# Designing a nanobody against a Desulfovibrionaceae head decoration protein

The site on this Desulfovibrionaceae head decoration protein posed a problem of mixed chemistry. Its strands, loops and helices placed nonpolar side chains beside charged and polar groups, and a binder had to repay the cost of stripping water from any polar group it covered.

Target sequence: MPLEHKIYDAPELLGELLLFEINPAYSRESVTLKTPATSLPMGTLIVENADGTFQAWTPTDTDVAGILLRDVPASPSNTDAPALRRGALVSTFMLKWPADTAEEKKKAALAALETIGIIAR

Starting nanobody (VHH): EVQLVESGGGLVQAGGSLRLSCAASGFTVSDNIMGWYRQAPGKQRVVVASIITEKFIFYPDSVKGRFTISRDNAKNTVYLQMNSLKPEDTAVYYCAKYNYGPGGSFTHWGQGTQVTVSS

Predicted structure:
């Protein structure tokens, strides 16, 4: 059995974010976040770095690589976390955006999620 | 009322082909996540194809390259073309519609159609 998110790791329930997934073994991966400088809530979009680590998406990014499935505290060390990578439907309301993200940037990020098989509704 | 009616199952020799059909009513197949699942005796129901969007279709490795999900939006019908069939493909095959909304999420199933692959 792969490592799985225990229900209720975060203030918000995973079942409110993750509405459908093909199956956890396909849809999810453990990713390594590069020394997260701030706490990242469940529902944060992530991008993949050239070295294979991940970081929070920002409005300047043109790609999206997945969505965090738990809260991740800020850390001076790399941190492993479960992430949604493909084959799923998520609640748009449960996604977490950087402050002051323009609506056009949100729409672009949602379109990028669709290219990896993650639908926000 | 949502209805899913599978057809096209039967007995086929190993190496043969079958095309399953799922006639849908009460909703539009092109607007929904649709799939095919199968359940062998004593086993859990497992996915064999999902169409999430026209750009994203999933097959597990056990059937990839042999099975193809498609849909005909004019007929509101989902298909599963099964080629190079193996005895291990013997199962009841179910059409599935994924639902989500205020009442929560669930999967709506058809009645299933039996596929038996003889050696």
């Amino acid at each position: 059995m792969p490592l799985e998110h225990k229900i209720y790791d975060a203030p918000e329930l995973l079942g409110e974010l993750l509405l459908f997934e093909i199956n956890p073994a396909y849809s999810r991966e453990s990713v390594t976040l590069k020394t997260p400088a701030t706490s990242l809530p469940m529902g944060t979009l992530i991008v993949e770095n050239a070295d294979g680590t991940f970081q929070a998406w920002t409005p300047t990014d043109t790609d999206v690589a997945g969505i965090l499935l738990r809260d991740v505290p800020a850390s001076p060390s790399n941190t492993d976390a479960p992430a949604l990578r493909r084959g799923a439907l998520v609640s748009t309301f449960m996604l977490k955006w950087p402050a002051d993200t323009a609506e056009e940037k949100k729409k672009a990020a949602l379109a990028a999620l669709e290219t990896i098989g993650i639908i926000a509704r | 009322e949502v209805q899913l009616v599978e057809s096209g199952g039967g007995l086929v020799q190993a190496g043969g082909s079958l095309r399953l059909s799922c006639a849908a009513s009460g909703f539009t197949v092109s607007d929904n996540i649709m799939g095919w699942y199968r359940q062998a005796p004593g086993k859990q129901r497992v996915v064999v194809a999902s169409i999430i969007t026209e750009k994203f279709i999933f097959y597990p490795d056990s059937v990839k390259g042999r099975f193809t999900i498609s849909r005909d939006n004019a007929k509101n019908t989902v298909y599963l073309q099964m080629n190079s069939l193996k005895p291990e493909d013997t199962a009841v095959y179910y059409c599935a519609k994924y639902n989500y909304g205020p009442g929560g999420s669930f999967t709506h199933w058809g009645q299933g159609t039996q596929v038996t692959v003889s050696s």

All structures, and every verdict on whether a mutation helped, hurt or left binding alone, came from computation rather than measurement. Numbering is sequential along each chain, not by an antibody scheme, and all mutations were in the nanobody.

Step 1. I to S at position 52, in CDR2, scored below the starting design. Neither version could be placed reliably on the target, so no contacts explained the cost of this smaller, polar side chain.

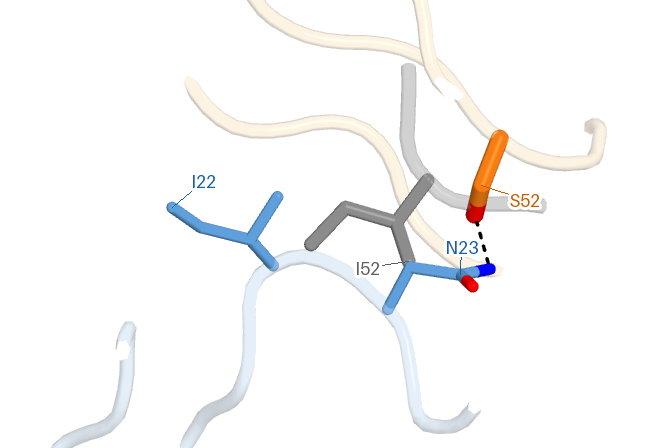
I to S at position 52 (old side chain gray, new orange) near target I22 and N23 (blue), with the old binder laid onto the new pose. These views use one predicted model apiece and draw its polar contacts as dashes; the text goes by what most predictions agree on, which may be fewer bonds.

Step 2. F to T at position 56, also in CDR2, was predicted to bind worse than the start. An aromatic ring gave way to a short, hydroxyl-bearing side chain, but with both poses uncertain, the cause stayed unclear.

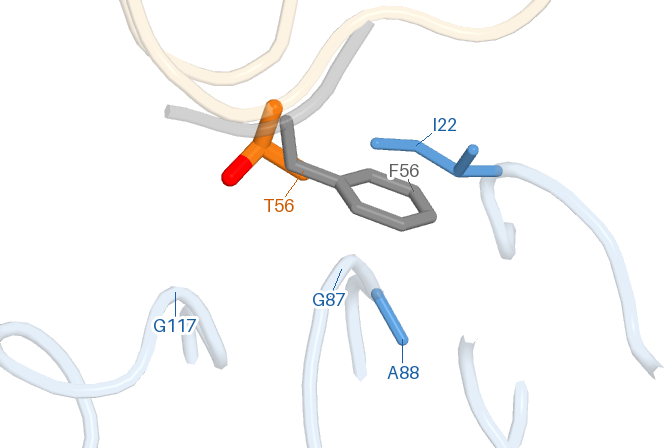
F to T at position 56 near target I22, G87, A88 and G117, with the old binder laid onto the new pose.

Step 3. Y to M at position 98, in CDR3, scored about level with the start. Neither the ring nor the flexible thioether yielded a trustworthy complex, and the starting sequence remained the best design so far.

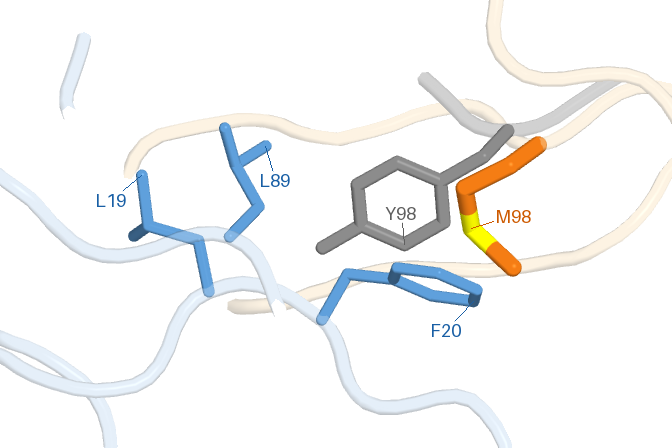
Y to M at position 98, with target L19, F20 and L89.

Step 4. F to Y at position 58, in CDR2, scored above the start and was kept. The nanobody now had a credible pose, with Y58 against target I22 and Y26. The added hydroxyl may have suited a partly polar environment while the ring supplied the packing.

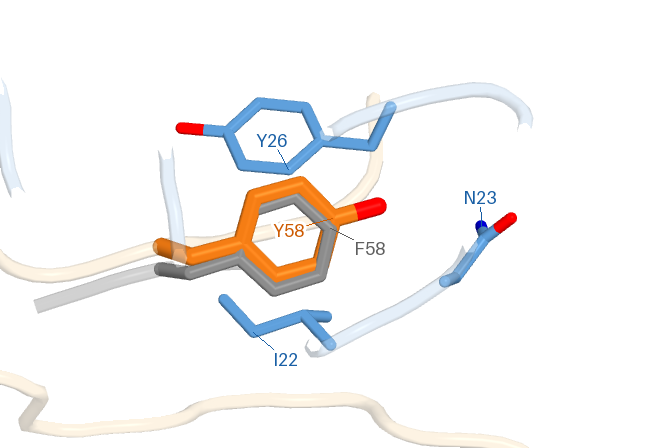
F to Y at position 58, with target I22, N23 and Y26.

Step 5. With F to R at position 56, predicted binding was far worse than for the Y58 design. F56 had rested against target Y26, R86, I116 and G117, whereas the mutant had no dependable pose. Losing the ring and bringing a positive charge near R86 probably both hurt.

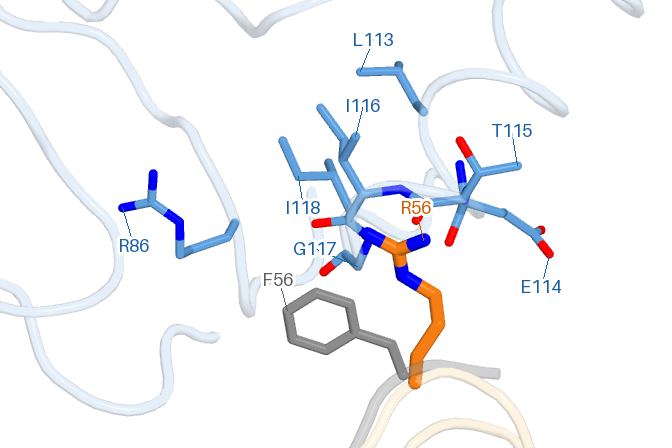
F to R at position 56, laid onto the earlier design's pose, with target R86 and L113 through I118.

Step 6. F to L at position 56 scored below the best design so far, and its placement was uncertain. Leucine is still nonpolar, so the patch around target Y26 and I116 seemed to need the breadth or flatness of a ring as well.

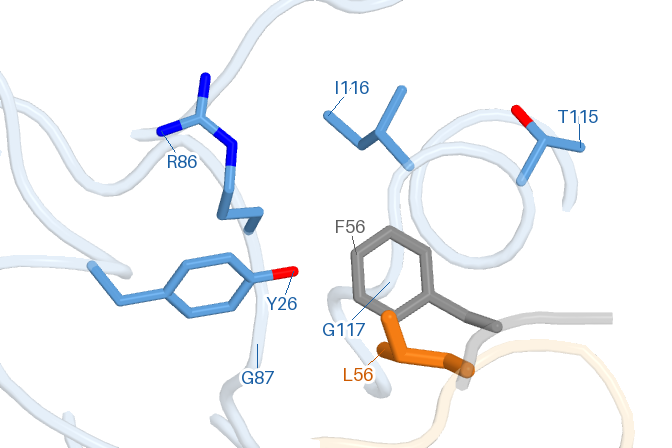
F to L at position 56, with target Y26, R86, I116 and G117.

Step 7. Y to P at position 58 was predicted to bind far worse. The ring that had met target I22 and Y26 was gone, and no clear pose remained. Proline, which lacks an amide hydrogen and restricts the backbone, may also have distorted this end of CDR2.

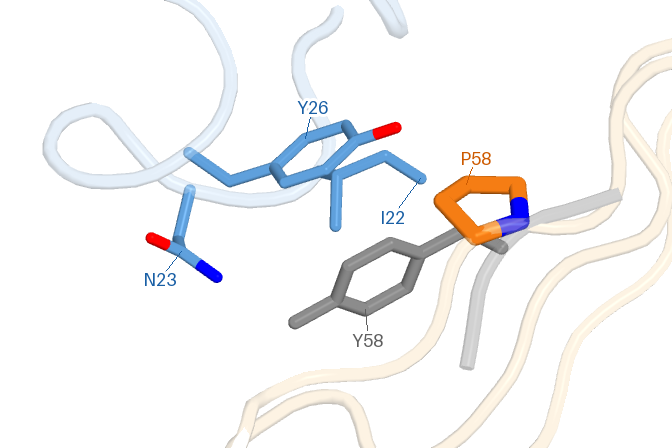
Y to P at position 58, with target I22, N23 and Y26.

Step 8. S to G at position 105, in CDR3, scored below the best design so far. S105 had formed a hydrogen bond to the backbone of target L19, and the glycine version could not be positioned with confidence. Loss of that bond or a looser loop could have been responsible.

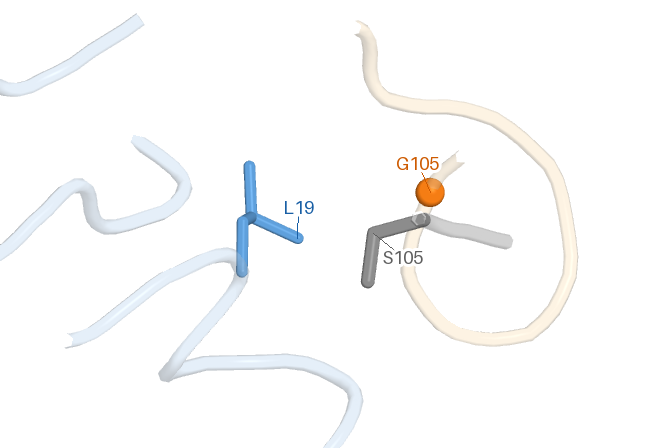
S to G at position 105, with target L19.

Step 9. For F to D at position 56, the prediction was worse binding. Aspartate might in principle have paired with target R86, but no convincing complex emerged. A carboxylate was apparently no substitute for the ring's packing against target Y26 and I116.

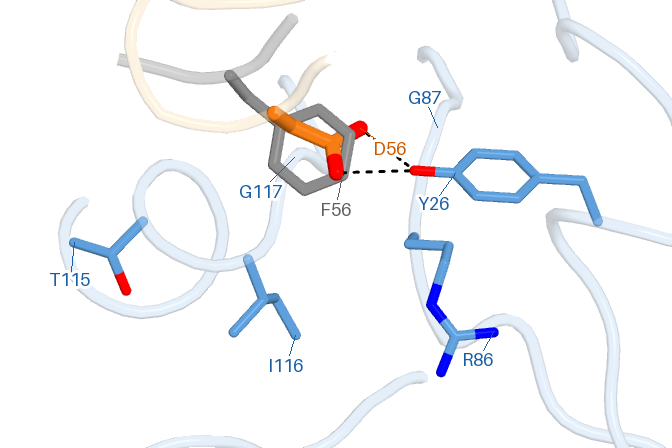
F to D at position 56, with target Y26, R86, I116 and G117.

Step 10. I to F at position 52 scored above the Y58 design and was carried forward. I52 had touched target I22, G87 and I119, and F52 kept these while reaching F20 and A88. Nanobody framework residue V47 also gained contact with target I22, as did F56 with target G87. The larger ring probably filled this nonpolar surface more completely.

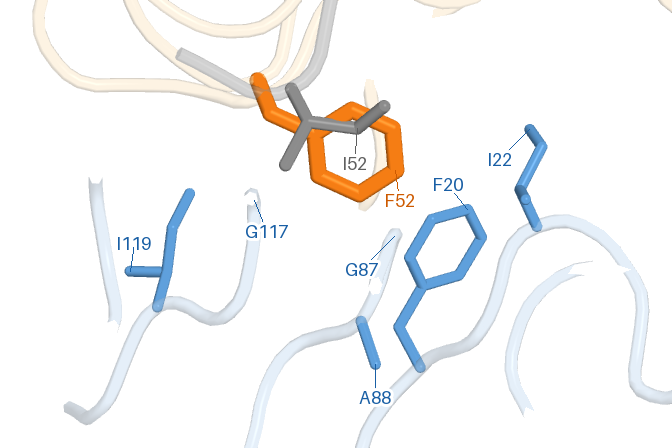
I to F at position 52, with target F20, I22, G87, A88 and I119.

Step 11. F to Y at position 56 was predicted to bind worse than the F52 design. Y56 hydrogen-bonded to target Y26 and still touched G87, I116 and G117, but no longer packed against Y26 or R86. Nanobody Y98 also gained a hydrogen bond to the backbone of target F20. The new bonds apparently did not repay the lost packing.

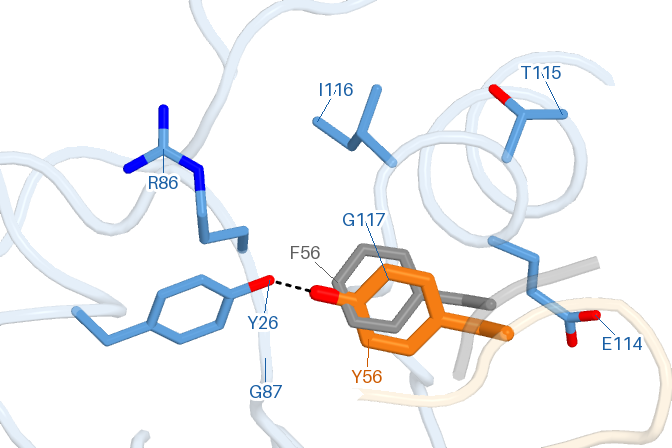
F to Y at position 56, with target Y26, R86, G87, I116 and G117.

Step 12. Y to F at position 58, a reversion, scored below the best design so far. The pose that had held Y58 against target I22 and Y26 became uncertain, suggesting that the hydroxyl still mattered with F52 in place.

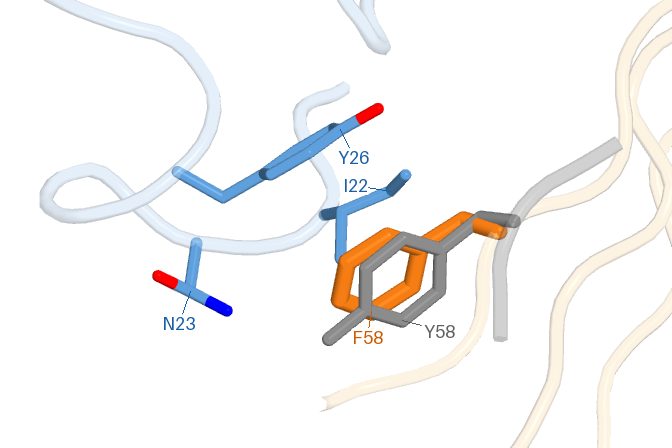
Y to F at position 58, with target I22, N23 and Y26.

Step 13. F to W at position 56 was predicted to bind better, and the mutation was retained. W56 preserved the packing against target Y26, R86, G87, I116 and G117 and added a hydrogen bond to the I116 backbone, presumably through its indole NH. Unlike tyrosine, it gained a polar contact without giving up packing, a likely reason for the difference.

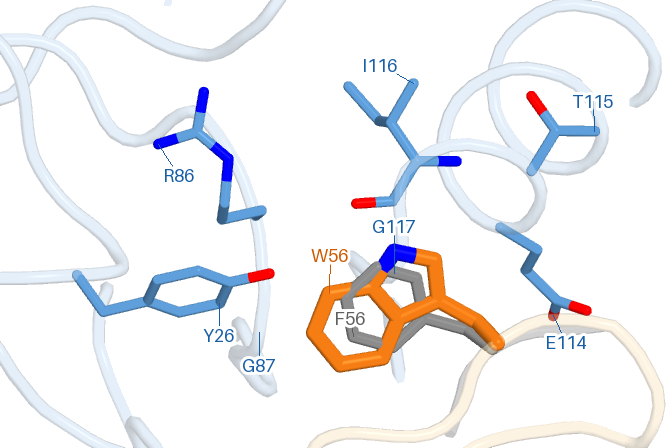
F to W at position 56, with target Y26, R86, G87, I116 and G117.

Step 14. Y to V at position 98 scored far above the W56 design and was kept. Y98 had lain against target L19, F20 and L89 and hydrogen-bonded to the L19 backbone, while V98 touched only F20, so the contacts alone did not explain the gain. A compact, beta-branched residue may have steadied CDR3 or eased crowding. The longer methionine had been neutral, though in the starting background.

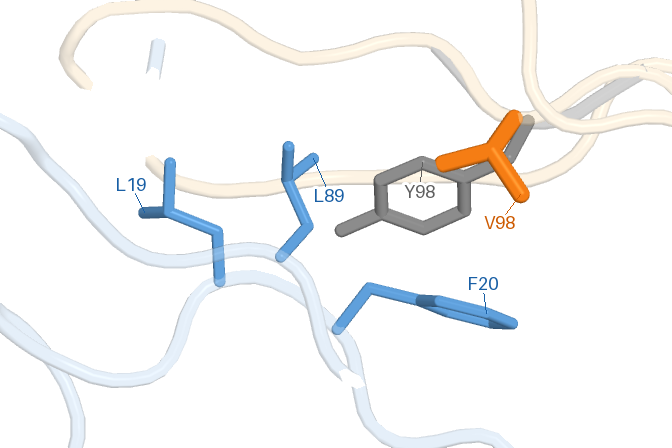
Y to V at position 98, with target L19, F20 and L89.

Step 15. W to Y at position 56 scored below the V98 design. Y56 hydrogen-bonded to target Y26 and packed against Y26, I116 and G117, but lost R86, G87 and the bond to the I116 backbone. Nanobody Y58 also lost a hydrogen bond it had by then formed with target N23, hinting that the two positions were coupled.

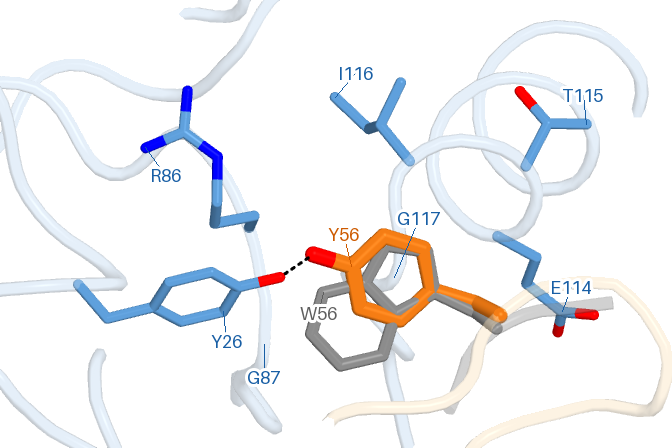
W to Y at position 56, with target Y26, R86, G87, I116 and G117.

Step 16. S to R at position 50, in CDR2, was predicted to bind far worse. S50 had sat against target I22, and the mutant had no reliable pose. There was probably no room for a long, charged side chain beside that nonpolar residue.

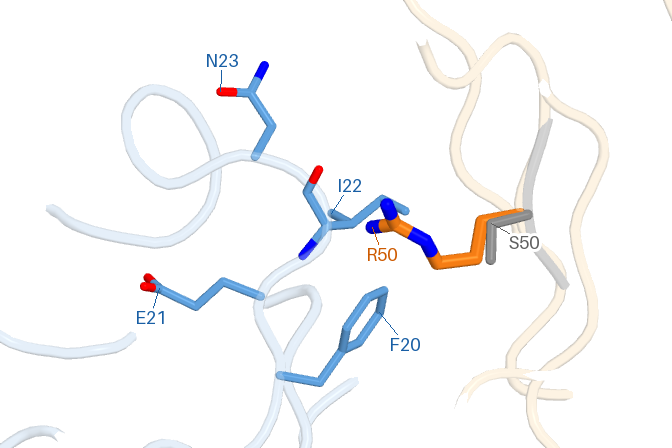
S to R at position 50, laid onto the earlier design's pose, with target F20, E21, I22 and N23.

Step 17. T to K at position 53, in CDR2, scored far below the best design so far. T53 had contacted target I119, but with lysine the complex was poorly defined. Crowding, or repulsion from nearby target R121, was a plausible cause.

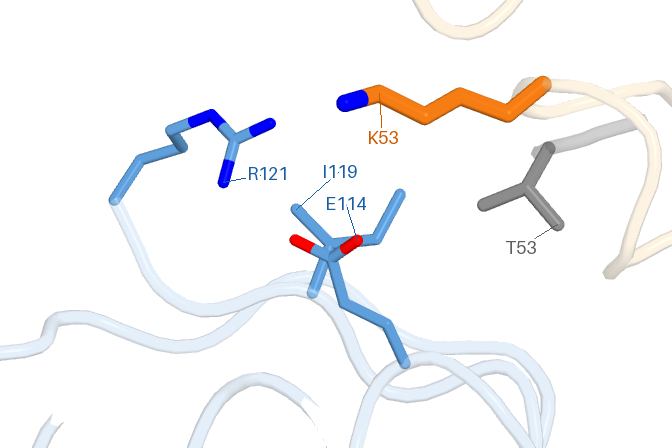
T to K at position 53, laid onto the earlier design's pose, with target E114, I119 and R121.

The best design overall came from step 14 and carried F52, W56, Y58 and V98. It scored far above the start, and its interface was predicted with confidence.

Final sequence: EVQLVESGGGLVQAGGSLRLSCAASGFTVSDNIMGWYRQAPGKQRVVVASIFTEKWIYYPDSVKGRFTISRDNAKNTVYLQMNSLKPEDTAVYYCAKVNYGPGGSFTHWGQGTQVTVSS

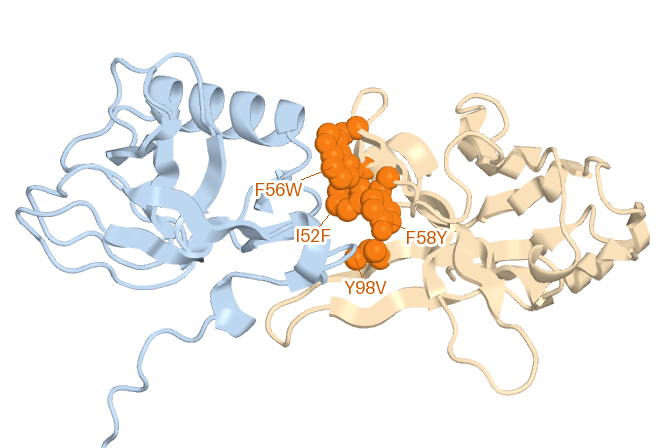
The final complex, with the target pale blue, the nanobody pale orange and side chains that differ from the start as orange spheres.

The predictions favored a largely nonpolar interface built on CDR2 aromatics. Position 52 did best with phenylalanine spanning target F20, I22 and I119. Position 56 did best with tryptophan, which packed against target Y26 and R86 while bonding to the I116 backbone, and position 58 with tyrosine, which met target I22 and Y26 and bonded to N23. In CDR3, the predictions preferred a compact valine at 98 against target F20, and serine at 105 bonded to the L19 backbone. Nanobody I33, V47 and Y100 added packing but were never varied.

The predictions argued against long, positive side chains in place of the small S50 and T53, against tyrosine or the nonaromatic residues tried at 56, against phenylalanine or proline at 58, and against glycine at 105. An added hydrogen bond at 56 was favored only when the surrounding packing survived.